The starting design is a nanobody (VHH) of 126 residues, and its target is a DNA-binding helix-turn-helix protein from Bacteroidales.

Target: MGQKKEHSNLIKEHLKKRGITQTWLAKELGMSFSITNAYVCNRKQPNLVTIFKVADLLGVSPKELVI

Starting design: QVQLVESGGGLVQAGDSLRLSCAASGRTFDKDADGWFRQALGKEREFVAVIDRRKTNTYYTDSVKGRFTISRDNAKNTVYLQMNSLKPEDTAVYYCARVEWDYDSDYGKIIINFYWGQGTQVTVSS

Folding the sequences together gives this model.
Amino acid sequence: MGQKKEHSNLIKEHLKKRGITQTWLAKELGMSFSITNAYVCNRKQPNLVTIFKVADLLGVSPKELVI
Amino acid sequence: QVQLVESGGGLVQAGDSLRLSCAASGRTFDKDADGWFRQALGKEREFVAVIDRRKTNTYYTDSVKGRFTISRDNAKNTVYLQMNSLKPEDTAVYYCARVEWDYDSDYGKIIINFYWGQGTQVTVSS
């Protein structure tokens, strides 16, 4: 298995597992619900700093969010 | 490959400051970020801070906000963590990480590779 991964993010799966709402996530990120929903639904991908922030908020490693 | 070497750890008293450095060697990418993580004895490795290559975005975990500052010097390929007002709960092995990232808005793909340093011990006595 290579170290590079080309995949959609797994934010939706991790939110569902934890019972966390997208509204809560948007508030914690300081972002609109619209852009947060786009990230969660994989219509757009967050930048790397945002991936780290989401991972921290959910208590997971950033690697868990992208494969 | 990228090799990362942390330095600047040590034993200090509560309230003291330390500055950690992470020197990277090898290939550099335009679309990367550097971060700091830490692991206390018997605990999971936790995120501390991250900065992107352009230095326009930073993020810190709540327990260090206002006390720790991440910075980077792209010319030296080095990232720093300035740790002020240290507390005993900051005691941990601190690891730097270089994260290679490629974002393709047309395809919505993220490529993430992590490179880790060996760690540097920070011990804060009360």

Residues are numbered sequentially along each chain, with no antibody scheme. The nanobody sits against the target helix that carries L48, V49, F52, K53 and D56, using its CDR loops along with framework residues F37, F47 and T61. Its long CDR3 also reaches both ends of the target chain, around K4 to E6 and P62 to V66.

Every structure and outcome here is computed, and none comes from a binding measurement. Each round makes substitutions in the working design, the best binder so far, and is judged against it.

## Round 1: Y59N

Q: Y59, in CDR2, rests against the target's K53 and D56 and hydrogen-bonds to D56. Would Y59N change how strongly the binder is predicted to bind?

A: Yes, predicted binding is weaker, and the variant has no reliable placement on the target. Asparagine can form hydrogen bonds, but it is probably too short to reach D56 and cannot replace the ring's broad surface.

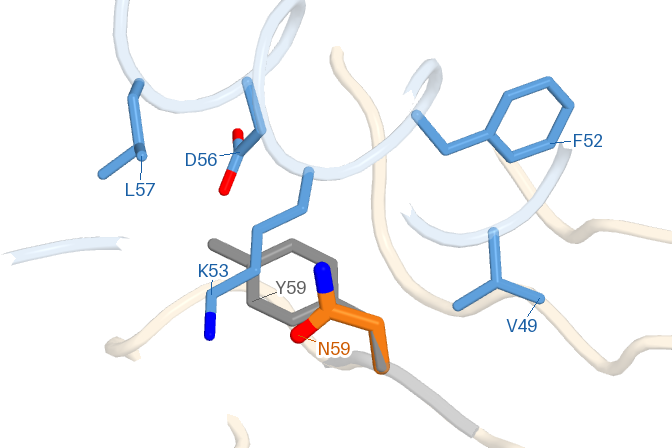
Y59N overlaid on the earlier pose by target K53 and D56, with the old side chain gray, the new one orange and target residues blue. Dashes in these pictures mark polar contacts in a single prediction; the discussion ignores those that don't recur across predictions.

## Round 2: I110T

Q: I110, in CDR3, lies against the target's Q45. With I110T, would the modelled complex be more or less stable?

A: More stable, and I110T enters the working design. The pose shifts, leaving T110 just grazing the target's V66. So light a contact hardly explains the gain; the smaller, more polar side chain may let the loop settle differently.

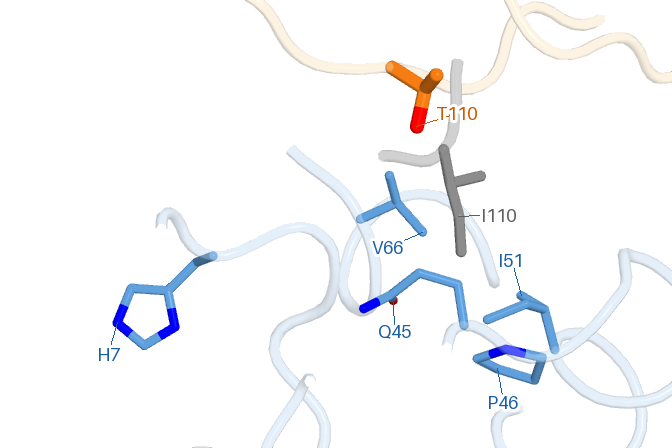
I110T with target H7, Q45 and V66.

## Round 3: T28A

Q: T28, in CDR1, makes no consistent contact with the target. Is T28A deleterious to predicted binding?

A: No, it is neutral. A28 also stays clear of the target, so the interface apparently has no use for the lost hydroxyl and methyl groups. The working design keeps T28.

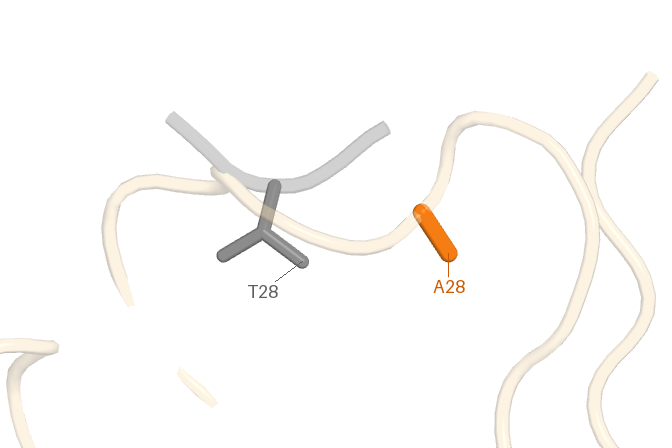
T28A with the old binder overlaid on the new pose, and no target residue near enough to draw.

## Round 4: D32T

Q: D32, also in CDR1, has no lasting contact with the target either. Does D32T compromise recognition in the model?

A: Yes, predicted recognition suffers, and the binding pose becomes uncertain. Contacts do not explain this. The aspartate may help shape the binder's own loop.

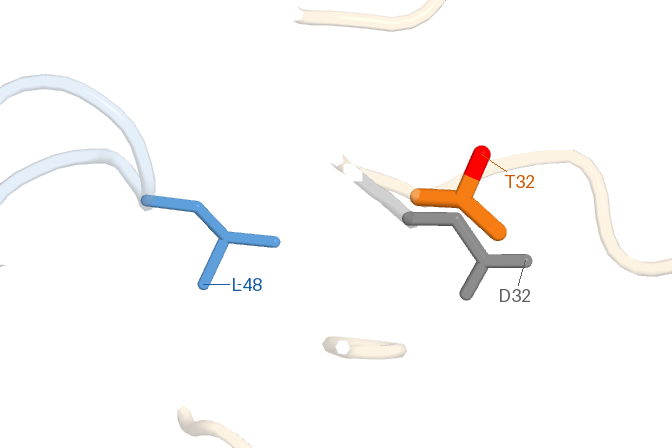
D32T with target L48.

## Round 5: K31G+A33H

Q: In CDR1, K31 brushes the target's L48 and A33 sits snugly against it. How does K31G+A33H alter predicted recognition?

A: It worsens, with no dependable pose. Histidine may crowd L48 where alanine fits, or glycine may loosen the loop. The two effects cannot be separated here.

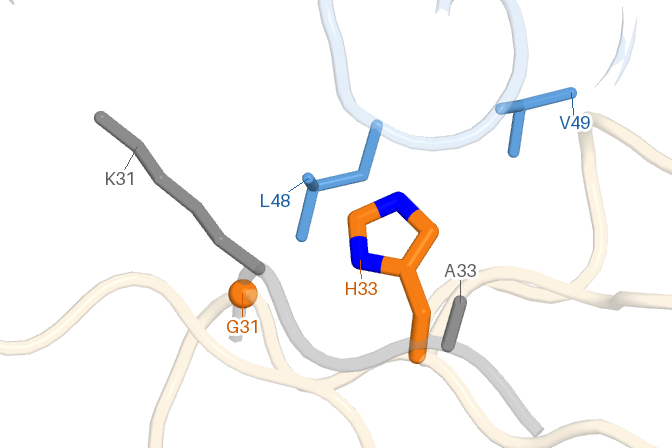
K31G+A33H with target L48 and V49.

## Round 6: D32Y+V50T

Q: D32 has no regular partner on the target, while V50, in CDR2, nestles against the target's V49 and F52. Would D32Y+V50T make any difference to predicted binding?

A: Yes, the binder is expected to bind more weakly, and its position is unresolved. Tyrosine could disturb CDR1, and threonine brings a hydroxyl to a hydrophobic patch. Either could be responsible.

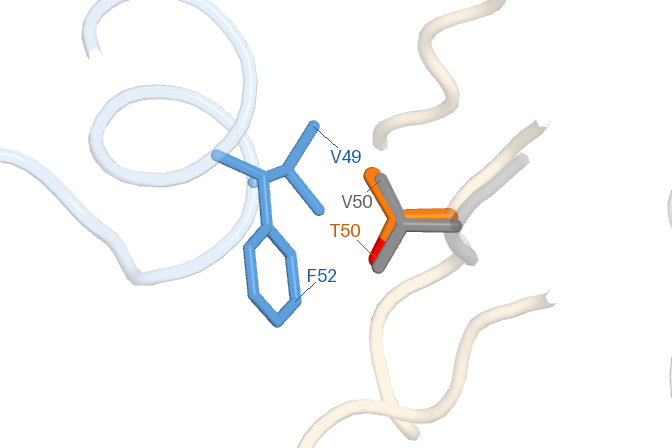
The V50T half of the pair, with target V49 and F52.

## Round 7: F114L

Q: F114, in CDR3, contacts the target's F52, P62 and K63. Would F114L make the computed complex more or less stable?

A: Less stable, and no convincing pose emerges. Leucine is still hydrophobic, which suggests that this spot needs the size or flat face of a ring to span the target's F52 and K63.

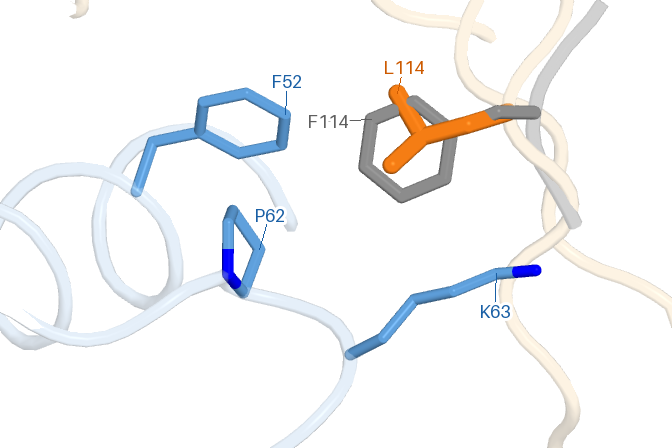
F114L with target F52, P62 and K63.

## Round 8: I111S

Q: In the working design, CDR3 residue I111 leans on I67, the target's C-terminal residue. Is I111S harmful to predicted binding?

A: No, it is advantageous, and the working design adopts it. S111 makes only glancing contact with the target's V66, so new packing at this position is an unlikely cause. A small polar residue may be easier to accommodate at the edge of the interface.

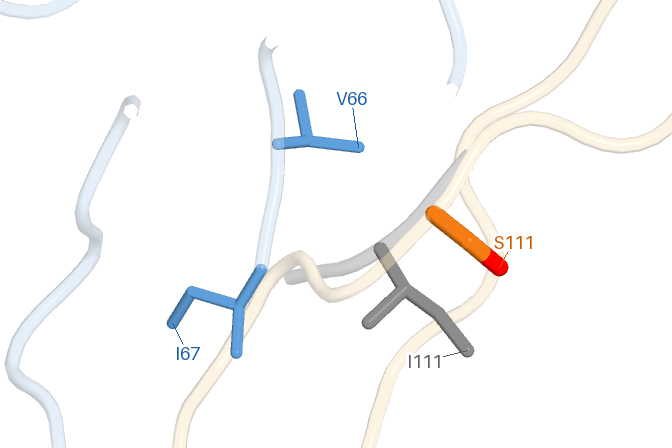
I111S with target V66 and I67.

## Round 9: N57F+F114R

Q: N57, in CDR2, meets the target's V49, and F114 now rests on the target's F52 and K63. Does N57F+F114R compromise modelled recognition?

A: Yes, severely, and the model finds no trustworthy pose. Arginine removes the ring, as leucine did in round 7, and would put positive charge near the target's K63. That makes it a plausible culprit, though the bulky F57 may contribute too.

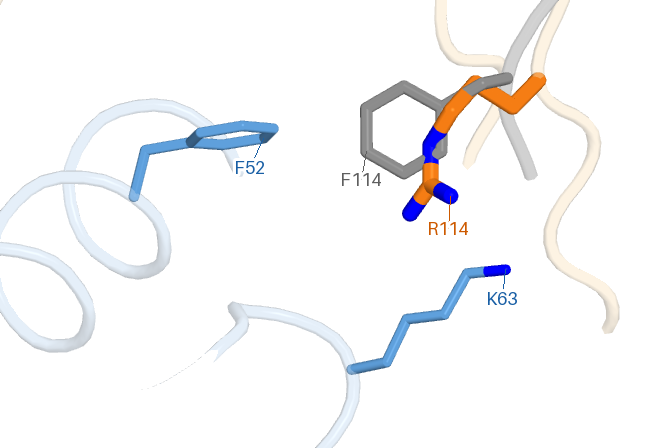
The F114R half of the pair, overlaid on the earlier pose with target F52 and K63.

## Round 10: Y59Q

Q: Y59 still lies along the target's K53 and hydrogen-bonds to its D56. What does Y59Q do to predicted recognition?

A: Recognition worsens. Q59 contacts the target's V49 and K53, but both the packing and the hydrogen bond with D56 are gone. Even an amide longer than asparagine seems unable to stand in for tyrosine.

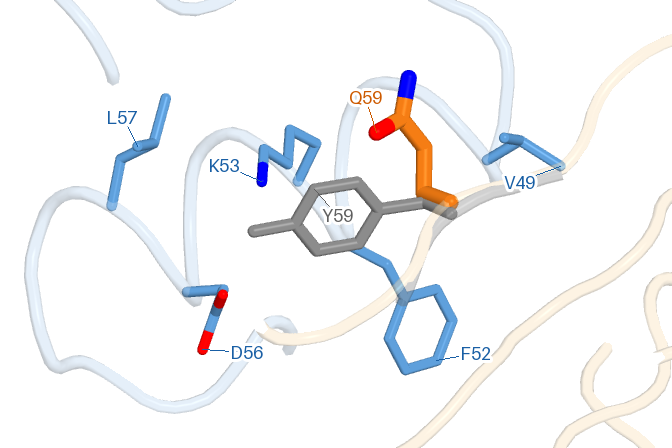
Y59Q with target V49, K53 and D56.

## Round 11: D106G

Q: D106, in CDR3, only skims the target's Q3. Would the binder be expected to bind any differently with D106G?

A: No, essentially no differently. G106 has no persistent target contact, and the faint one it replaces probably contributes little. D106 stays.

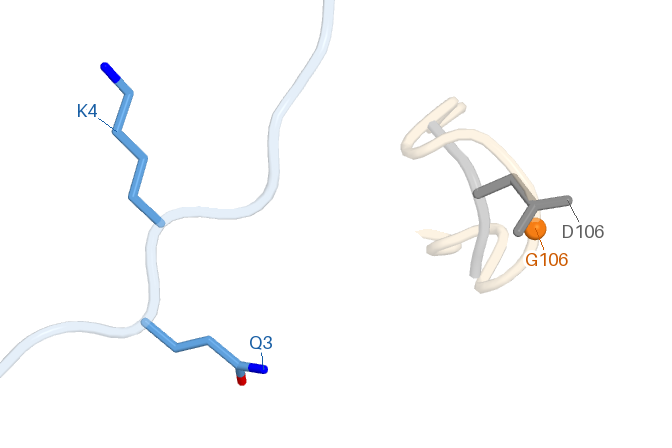
D106G with target Q3 and K4.

## Round 12: V99K

Q: V99, at the base of CDR3, presses against the target's F52. Would V99K leave the predicted complex more or less stable?

A: Much less stable, with no well-defined pose. Lysine likely forces a long, charged side chain into a tight hydrophobic space, where it would give up water without finding a compensating partner.

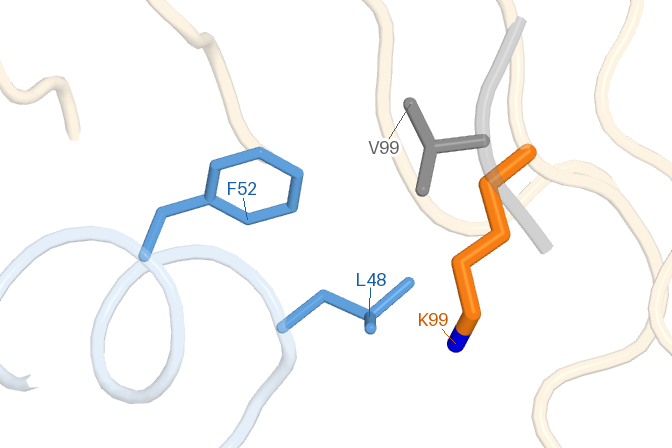
V99K overlaid on the earlier pose, with target L48 and F52.

## Round 13: V50T

Q: V50 sits against the target's V49 and F52. Is V50T, on its own, deleterious to predicted binding?

A: Yes, it is. T50 touches the same two residues, but the surroundings change: binder F37 picks up target P62, while binder W101 loses target V66 and binder F114 loses target F52. Threonine has nearly the shape of valine, so polarity is the likely problem. This could account for some of the loss in round 6.

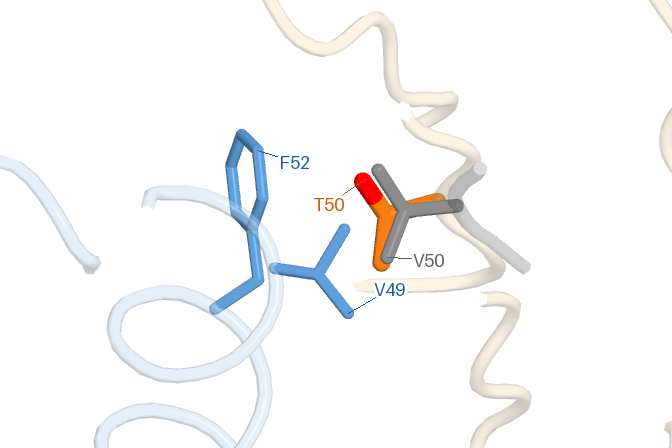
V50T with target V49 and F52.

## Round 14: Y59L

Q: Y59 offers both a ring and a hydroxyl to the target's K53 and D56. Does Y59L compromise predicted recognition?

A: Yes, badly, and the binder has no clear placement. Leucine cannot hydrogen-bond to D56 and fares worse than either amide. Together, the three replacements suggest that this charged patch wants both a flat surface and a polar tip.

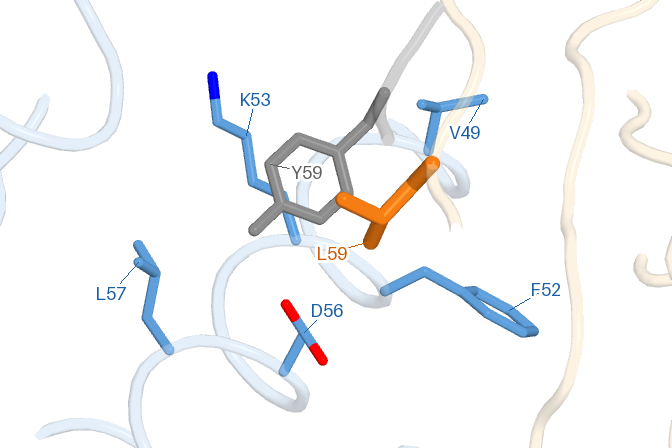
Y59L with target K53 and D56.

## Round 15: N57S+T58M

Q: In CDR2, N57 lies against the target's V49, and T58 just reaches it. How does N57S+T58M affect recognition in the model?

A: Predicted recognition is about unchanged. S57 brushes the target's N47 and V49, and M58 stays in light contact with V49. These positions appear to form a tolerant rim, and neither substitution is carried forward.

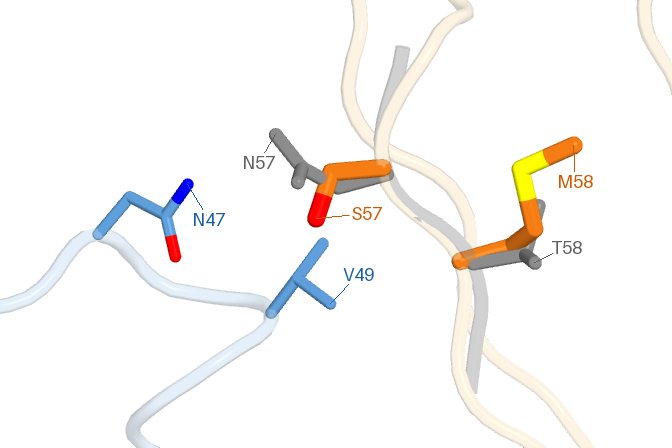
N57S+T58M with target N47 and V49.

## Round 16: E100R+W101F

Q: In CDR3, E100 grazes the target's L48, while W101 covers the target's L48, I51 and V66. Would E100R+W101F change predicted binding?

A: Yes, it is predicted to be stronger, and both substitutions join the working design. R100 still only grazes L48. F101 keeps L48 and I51 and trades V66 for the target's H7, while binder T61 loses its hydrogen bond to target D56. The smaller ring may fit better, or the charge reversal may help; neither is tested alone.

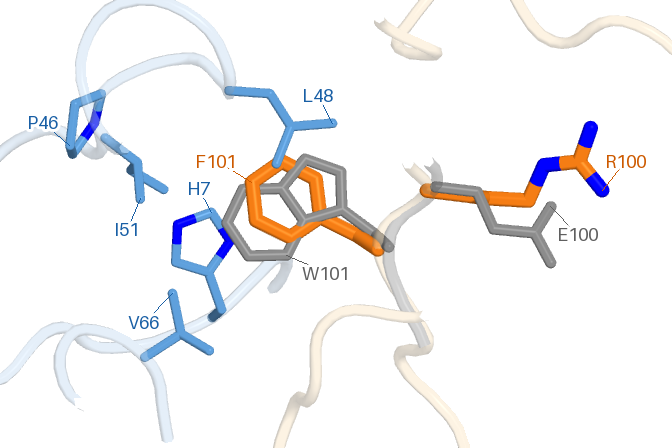
E100R+W101F with target H7, L48, I51 and V66.

## Round 17: F101L+S111M

Q: F101 contacts the target's H7, L48 and I51, and S111 lightly touches the target's V66. With F101L+S111M, is the modelled complex more or less stable?

A: Less stable. L101 holds on to L48 and I51 but loses H7, and M111 finds no consistent contact. Losing the ring may matter, as may restoring bulk at position 111, where serine outperforms isoleucine. The pair does not tell us which.

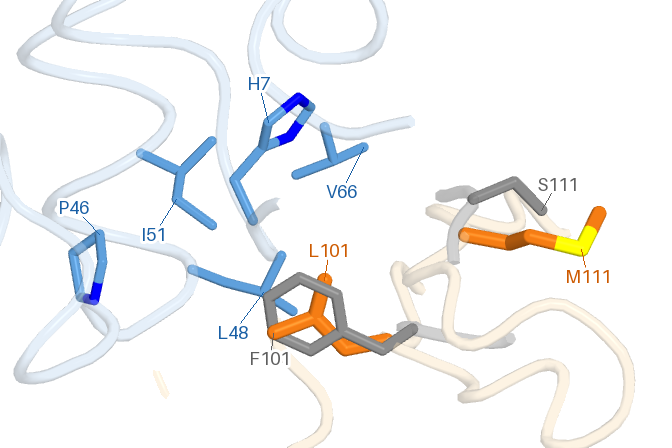
F101L+S111M with target H7, L48, I51 and V66.

## Round 18: I112L

Q: I112, in CDR3, sits among the target's L48, P62, K63 and V66. Is I112L detrimental to predicted binding?

A: No, it is beneficial, and it is kept. L112 touches the same four residues, and the gains appear elsewhere: binder F47 contacts target D56, binder T61 regains its hydrogen bond to D56, and binder F101 reaches target V66. Moving the side chain's branch point away from the backbone may let the whole binder seat more closely.

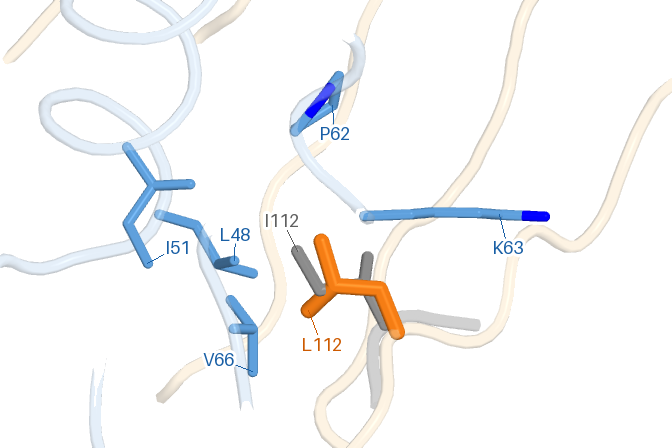
I112L with target L48, P62, K63 and V66.

## What this target wants

The best design carries E100R+W101F+I110T+I111S+I112L, all in CDR3. It is predicted to bind far better than the start, although confidence in its modelled interface is only moderate.

Final design: QVQLVESGGGLVQAGDSLRLSCAASGRTFDKDADGWFRQALGKEREFVAVIDRRKTNTYYTDSVKGRFTISRDNAKNTVYLQMNSLKPEDTAVYYCARVRFDYDSDYGKTSLNFYWGQGTQVTVSS

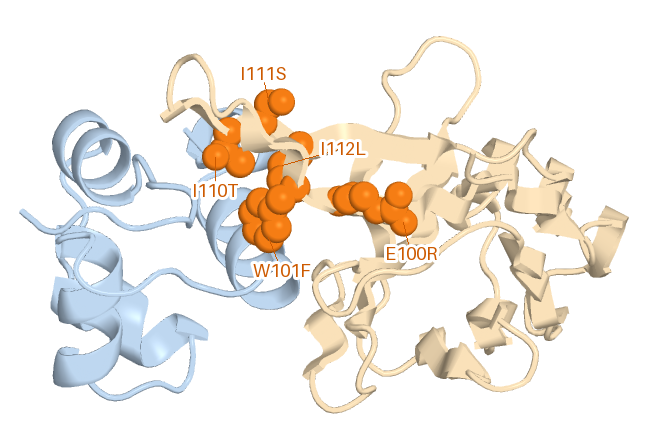
The final complex, with the target pale blue, the binder pale orange and the side chains changed from the start as orange spheres.

The predictions favor a close-fitting, nonpolar cover for the target's L48, V49 and F52. Binder V50 and V99 supply it, alongside A33, F37 and F47, which are not tested individually. Leucine is preferred to isoleucine at binder position 112, between the target's L48, P62, K63 and V66.

They also favor well-placed rings on the binder. Y59 is preferred beside the target's K53 and D56, where it shares the job of hydrogen bonding to D56 with binder T61. F114 suits the target's F52 and K63. F101 fits among the target's H7, L48, I51 and V66, though its evidence comes only from paired substitutions.

At the edge, the models prefer threonine and serine to isoleucine at binder positions 110 and 111, and tolerate the changes tried at 28 and 106 and the N57S+T58M pair. They argue against adding polarity or charge at binder positions 50 and 99, removing the rings at 59 and 114, and assuming that a residue like D32 is free to change because it has no steady contact with the target.